Target: DUF7344 domain-containing protein from Halobacteria

Target sequence: MPDDRSLDVDTCCGLLSSWRRRYLLTQLRDRDRVTIDRLARRIAALEQDTTRDAVSEDARDSVVVSLVHNHLPRLADHGVVEYDPRNGDIVPDTAFEELERYLERLEDEAERDLTPKSSCS

Starting minibinder sequence: SEKVEKEIEKAFSEISSILREPLPLKEIKKKLKKAEKSSIKRVKKIAPPESLKLVIKFLRVIFDIGAWIAKMRSLQ

This is the structural model for those sequences.
């Protein structure tokens, strides 16, 4: 019954404690889905401070292992994402917006006074 | 408790304020780390024993998110 639960604070803290999981959330925020291969290459590129094309297959594979065995099961168990291992698709699930809102709150508040609107200020 | 909730809201406000500063990433990270330590110190004085561990965990997470936001912005 994953749809009936709000995430409690301890669960949110655990899920948000990994920058890889936070990055995954931002990638799904901007897209309806991402593939595990593409996500892993982007994470590896960030960790190696390089371009996605220059990421070694070993670096990509290491991230894929951590996504498949750690991050995706944790997120899926709490209804945050669905992962289809047959095609590698990762999509938001019912609790996605609740968890993502923590990141959005900090981002929105940090940009509120710096973001131009229709008027000068 | 109300005191703990006020400290958490203060932490969100501190993070937002630091992230708005036009500073290099290294300086933003320094300020966030100092504010994190200060926030944890304050909640240790007021949080009930049964919730202290969770409050500290939460504070560490939101300050870490703040540092992460600063890093993501620096990559643009």
């Amino acid at each position: 019954m994953p749809d009936d639960r709000s995430l409690d604070v301890d669960t949110c803290c655990g899920l948000l404690s990994s920058w890889r999981r936070r990055y995954l959330l931002t990638q799904l925020r901007d897209r309806d889905r991402v593939t595990i291969d593409r996500l892993a290459r982007r994470i590896a590129a960030l960790e190696q401070d390089t371009t996605r094309d220059a990421v070694s297959e070993d670096a990509r594979d290491s991230v894929v292992v951590s996504l498949v065995h750690n991050h995706l099961p944790r997120l899926a168990d709490h209804g945050v994402v669905e992962y289809d291992p047959r095609n590698g698709d990762i999509v938001p699930d019912t609790a996605f917006e609740e968890l993502e809102r923590y990141l959005e709150r900090l981002e929105d508040e940090a940009e509120r006074d710096l973001t131009p609107k229709s008027s000068c200020s | 408790s109300e005191k703990v909730e006020k400290e958490i809201e203060k932490a969100f406000s501190e993070i937002s304020s630091i992230l708005r500063e036009p500073l290099p990433l290294k300086e933003i990270k320094k300020k966030l780390k100092k504010a994190e330590k200060s926030s944890i110190k304050r909640v240790k004085k007021i949080a009930p024993p049964e919730s202290l561990k969770l409050v500290i965990k939460f504070l560490r997470v939101i300050f870490d998110i703040g540092a992460w936001i600063a890093k993501m912005r620096s990559l643009q």

The structures and effects described here all come from computational prediction, and nothing has been measured in a lab.

## Design 1: I15S

I15, in the binder's first helix, packs against target L106. Replacing it with serine is predicted to impair binding severely, and no reliable pose emerges. A small, polar side chain probably cannot cover the leucine as isoleucine does. The starting design remains the reference.

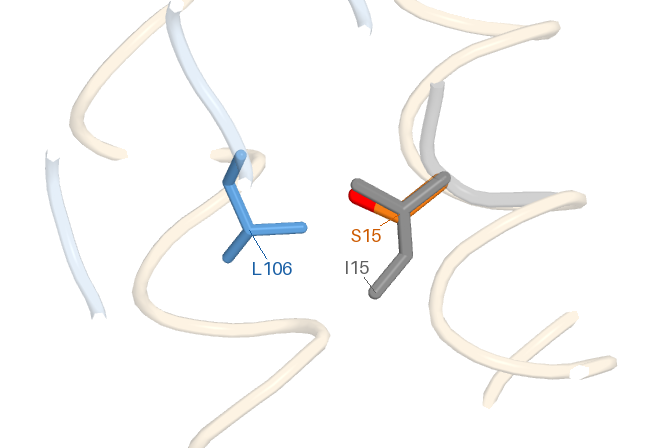
I15S overlaid on the reference pose near target L106, with the old side chain gray, the new one orange and target residues blue. Only one of the repeated predictions is pictured each time, with dashes for its possible hydrogen bonds; the text counts only contacts that most of the models share.

## Design 2: S16A

Next along helix 1, S16 rests against target E109 and hydrogen bonds to it. Alanine here is predicted to improve binding, and this design becomes the reference. A16 loses the hydrogen bond but still packs on E109. The bond is evidently dispensable, and alanine's stronger helix preference may explain the gain.

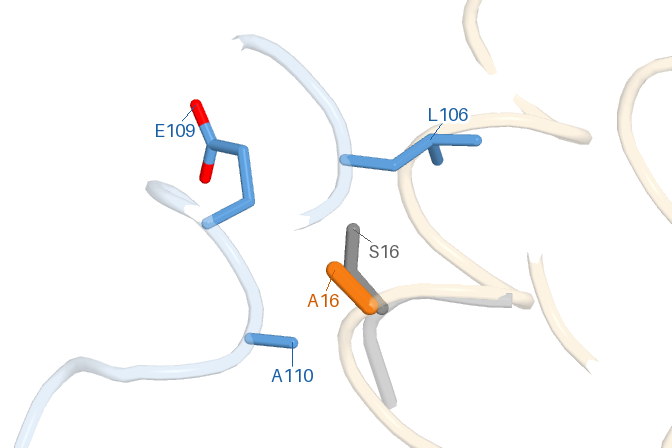
S16A with target L106, E109 and A110.

## Design 3: L19F

Binder L19, also in helix 1, lies against target A110. The edit to phenylalanine is predicted to impair binding greatly and is dropped. The model cannot place the binder with confidence, perhaps because a rigid ring does not fit where the leucine sat.

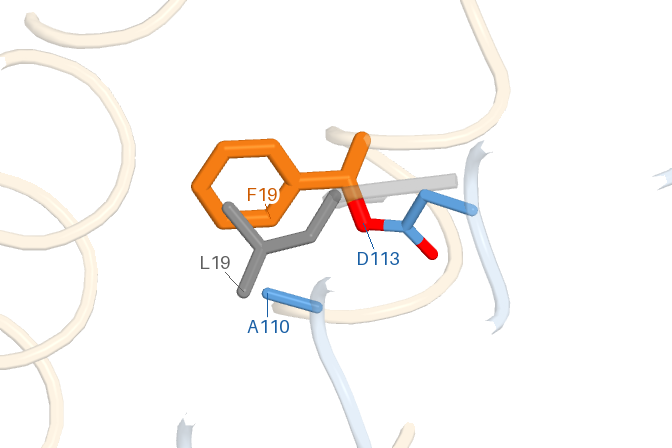
L19F with target A110 and D113.

## Design 4: E5A

E5, near the start of helix 1, makes no lasting contact with the target. With alanine there, predicted binding is essentially unchanged. A5 stays clear of the target too, which likely explains the indifference. The reference keeps E5.

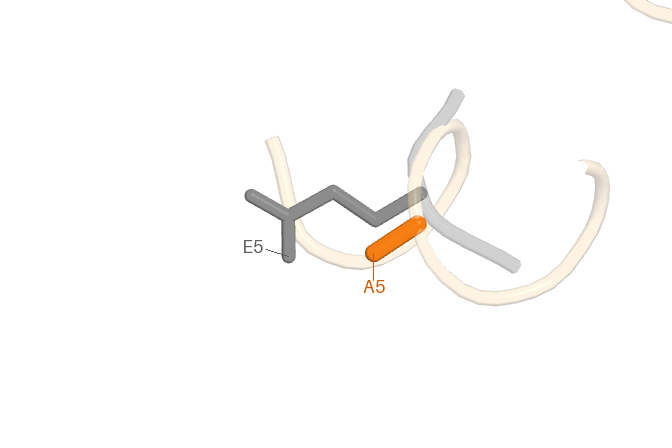
E5A, with no target residue close enough to draw.

## Design 5: E9K, V55A, M72P

In helix 1, E9 forms a salt bridge with target R105. In helix 3, V55 has no regular target contact, while M72 packs on target Y23. Together, the three edits are predicted to impair binding heavily, so the reference stands. No dependable pose results. Proline's tendency to break helices makes M72P a suspect, but this design cannot separate the edits.

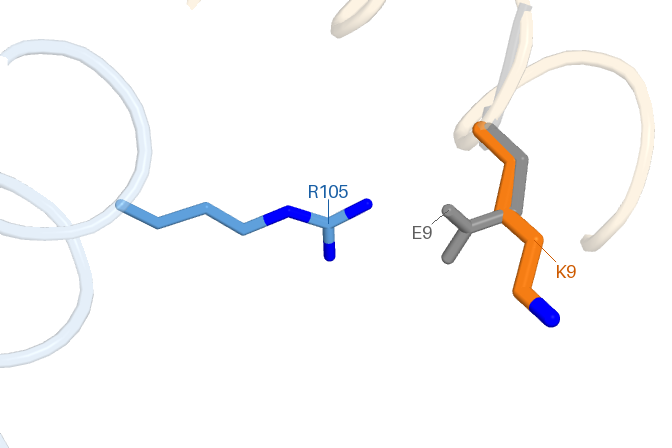
E9K overlaid on the reference pose near target R105.

## Design 6: G66L

G66 in the binder's third helix only grazes target L106. Leucine is predicted to impair binding sharply and is not kept. The complex has no well-defined pose, suggesting that glycine's lack of a side chain leaves room needed for the helices to pack.

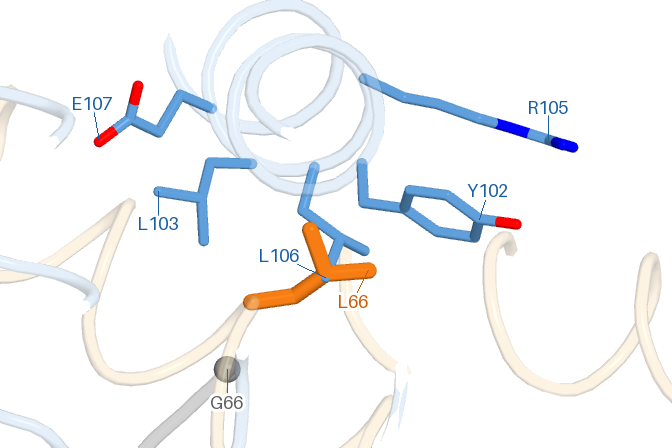
G66L overlaid on the reference pose among target Y102, L103, R105, L106 and E107.

## Design 7: S17F, I65E, W68E

Binder S17 in helix 1 has no consistent target contact. In helix 3, I65 packs on target L16, R22, L103 and L106, and W68 on target W19, R22, Y23, T26 and L103. This combination is predicted to impair binding drastically and is discarded. No credible pose is found. Burying two carboxylates against a largely hydrophobic patch is the likely cost, although no edit is isolated.

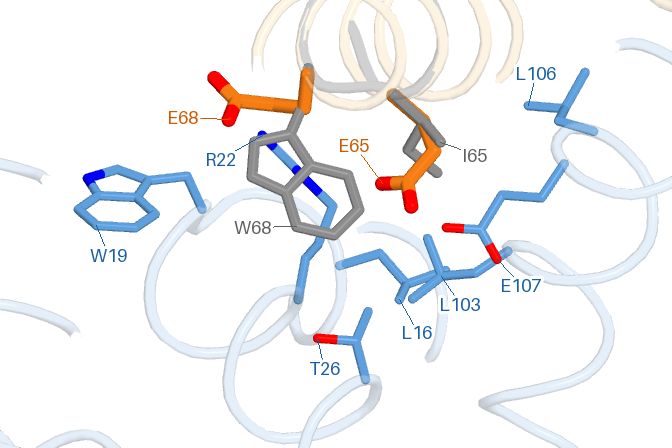
I65E and W68E overlaid on the reference pose among target L16, W19, R22, T26, L103, L106 and E107.

## Design 8: I65L

This edit swaps binder I65, nestled among target L16, R22, L103 and L106, for its isomer. Leucine is predicted to impair binding by a wide margin, so isoleucine stays. L65 retains R22, L103 and L106 but trades L16 for Y102, and binder L75 picks up target L46. These contacts hardly explain so large a loss; the site may need isoleucine's particular branching.

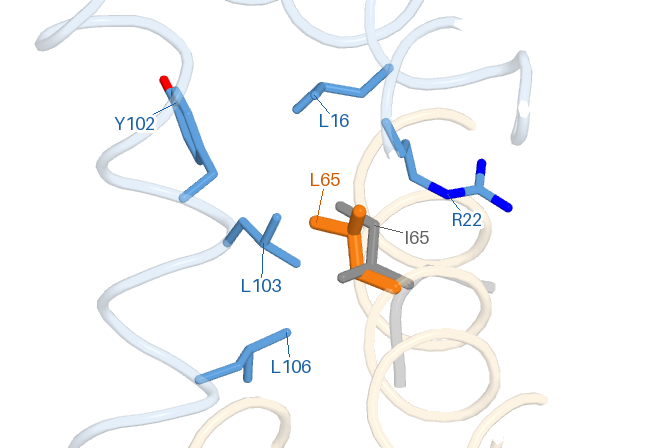
I65L with target L16, R22, Y102, L103 and L106.

## Design 9: E9K

Here the charge of binder E9, the salt-bridge partner of target R105, is reversed on its own. The edit is predicted to improve binding greatly, giving a new reference. K9 has no persistent target contact, and the pose shifts. Binder F12 moves from target R105 and L106 to E109 and A110, and binder I15 from L106 to A110.

The salt bridge may have held helix 1 in a less favorable position, and added positive charge may suit this acidic stretch of the target. The loss in design 5 now points to V55A, M72P or their combination with E9K.

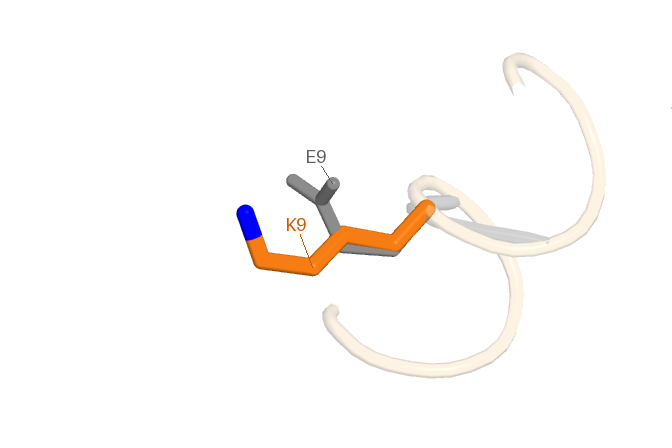
E9K with the previous binder overlaid on the new pose and no target residue close enough to draw.

## Design 10: I65A

In the shifted pose, binder I65 contacts target R22, L106 and E107. Trimming it to alanine is predicted to impair binding severely, and the edit is rejected. The binder no longer docks convincingly. Alanine probably leaves a cavity, and the leucine result suggests that shape matters here as well as size.

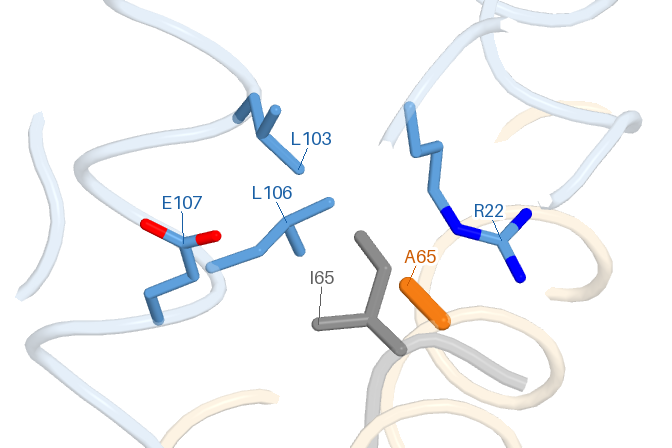
I65A with target R22, L103, L106 and E107.

## Design 11: K57V

K57 in helix 3 forms a salt bridge with target D10, hydrogen bonds to its backbone and packs on target C13. Valine is predicted to impair binding strongly, so the reference keeps lysine. V57 merely brushes C13. It probably lacks both the charge to pair with D10 and the length to cover C13.

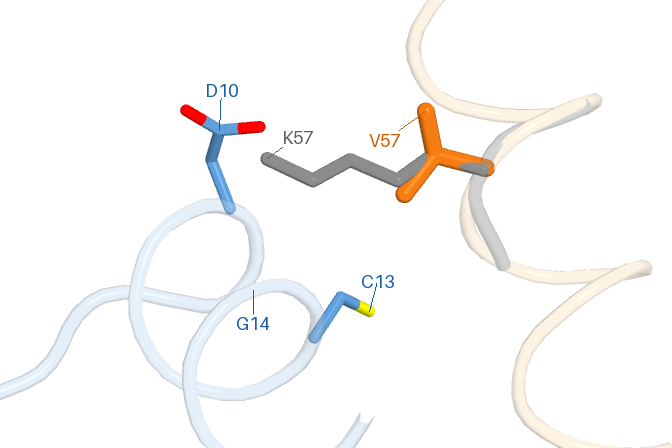
K57V with target D10, C13 and G14.

## Design 12: K29L

K29 sits in the binder's second helix, without stable target contacts. Leucine leaves predicted binding about the same and is not adopted. L29 also stays off the interface. Binder K71 loses a salt bridge with target D49, apparently at little cost.

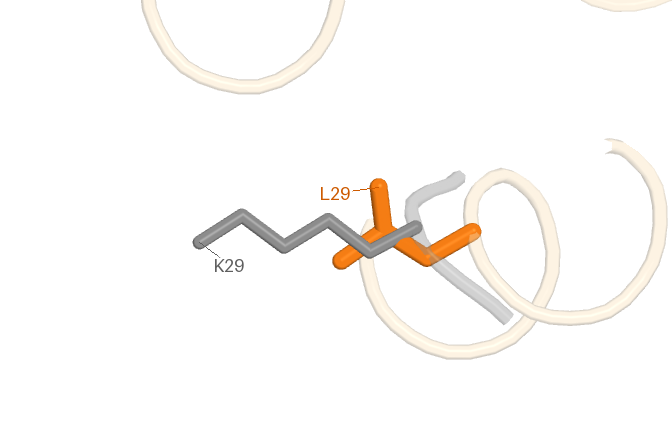
K29L, with no target residue close enough to draw.

## Design 13: F12Y

Binder F12 in helix 1 now packs on target E109 and A110. Adding a hydroxyl to its ring is predicted to impair binding, and phenylalanine is retained. The pose shifts, with Y12 on target R105 and L106 and binder I15 back on L106, much as at the start. Binder F58 loses target L106, and K57 loses its hydrogen bond to the target D10 backbone. The hydroxyl may be hard to accommodate in the arrangement that E9K brought about.

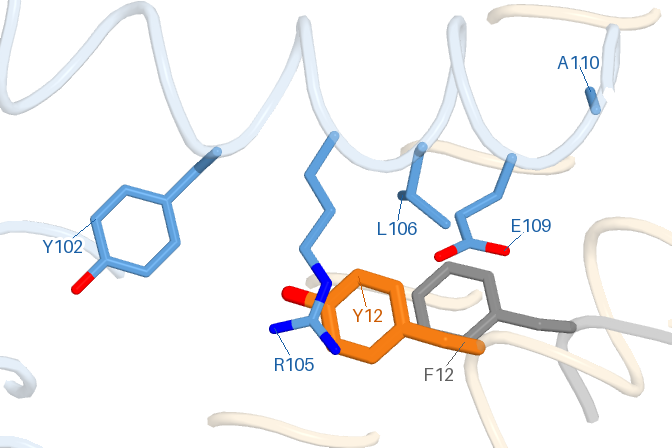
F12Y with target Y102, R105, L106, E109 and A110.

## Design 14: W68M

In the current reference, W68 of helix 3 only skims target R22, Y23 and E107. Methionine is predicted to have little effect on binding, so the reference is unchanged. M68 packs on R22 and Y23, and binder I65 gains target L103, while binder V61 loses target L16. Gains and losses may cancel, and tryptophan's bulk seems unnecessary in this pose.

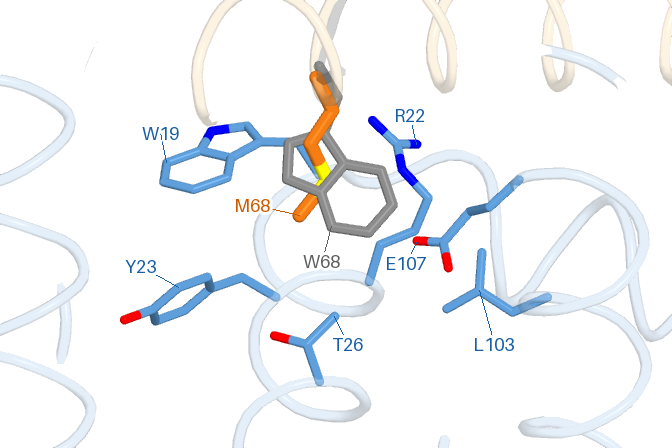
W68M with target W19, R22, Y23, T26, L103 and E107.

## Design 15: K53P, D64S, W68F

Binder K53, early in helix 3, has no steady target partner. Further along, D64 forms a salt bridge with target R22, and W68 lightly touches target R22, Y23 and E107. The set is predicted to improve binding, and all three edits enter the reference.

P53 remains off the interface. S64 hydrogen bonds to R22, with one bond involving backbone, and F68 packs on target W19, R22, Y23 and T26. Binder I65 gains target L103, K71 gains target L46, and M72 moves from L46 to Y23. Smaller side chains may let helix 3 settle closer, but no single edit can take the credit.

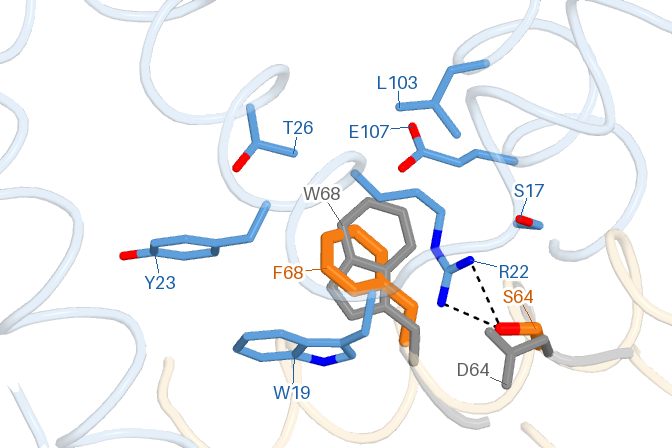
W68F and D64S with target S17, W19, R22, Y23, T26, L103 and E107.

## Design 16: L75M

L75, near the binder's C terminus, rests on target L46. Predicted binding holds steady with methionine, and the reference keeps leucine. M75 makes the same contact, though binder K71 loses its packing on L46. This peripheral site seems to accept either hydrophobic side chain.

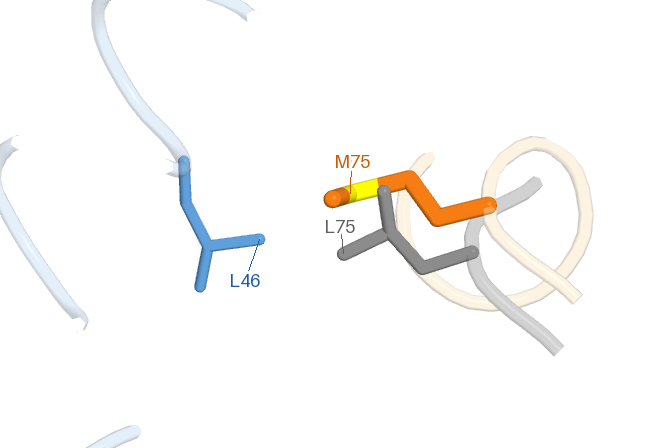
L75M with target L46.

## Design 17: K57L

Binder K57 still pairs with target D10 and lies against target C13. Changing it to leucine is predicted to impair binding, so it is not carried forward. L57 packs on C13 but cannot form the salt bridge. Binder V61 loses C13 and F68 loses target R22, while a few contacts appear elsewhere. Both valine and leucine fall short, suggesting that the charge matters. Leucine's better reach to C13 may explain its milder penalty, though the references differ.

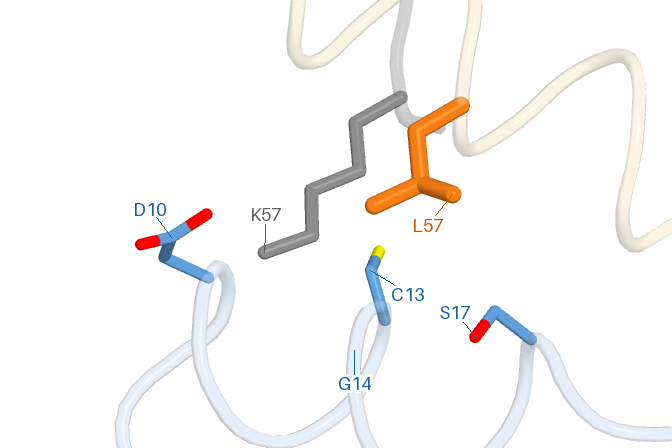
K57L with target D10, C13, G14 and S17.

## What this target wants from a binder

The best design is design 15, which carries E9K, S16A, K53P, D64S and W68F. It has a confidently modelled interface and is predicted to bind far better than the starting design.

Final sequence: SEKVEKEIKKAFSEIASILREPLPLKEIKKKLKKAEKSSIKRVKKIAPPESLPLVIKFLRVIFSIGAFIAKMRSLQ

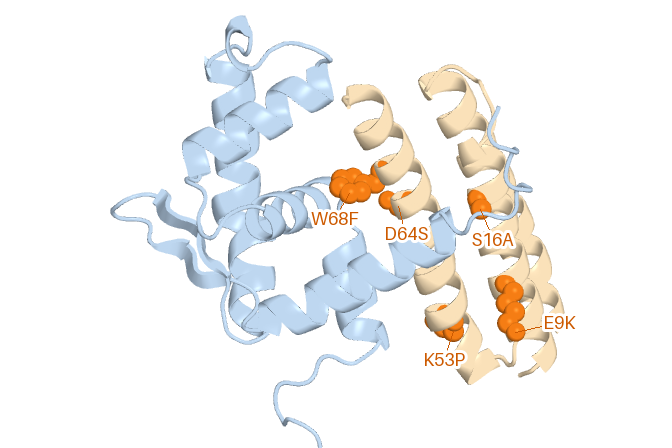
The final complex, with the target pale blue, the binder pale orange and side chains that differ from the start as orange spheres.

The predictions favor a hydrophobic face on binder helix 3, with polar anchors beside it. Position 65 wants isoleucine against target R22, L103, L106 and E107, and position 57 wants lysine for target D10 and C13. Binder F58 and V61 also cover C13. F68 against target W19, R22, Y23 and T26 and S64 at R22 are favored as part of a set with P53.

On helix 1, the predictions favor phenylalanine at 12, a hydrophobic residue at 15 and alanine at 16, all meeting target A110. Lysine is preferred to glutamate at 9, even at the cost of a salt bridge. Binder positions 5, 29 and 75 tolerate the edits tried.

The edits to avoid, on these predictions, add bulk at binder positions 19 or 66, put a hydroxyl at 12 or 15, remove the charge at 57, or shrink or reshape I65. Proline at 72 and acidic residues at 65 and 68 are also suspect, though they appear only in combinations.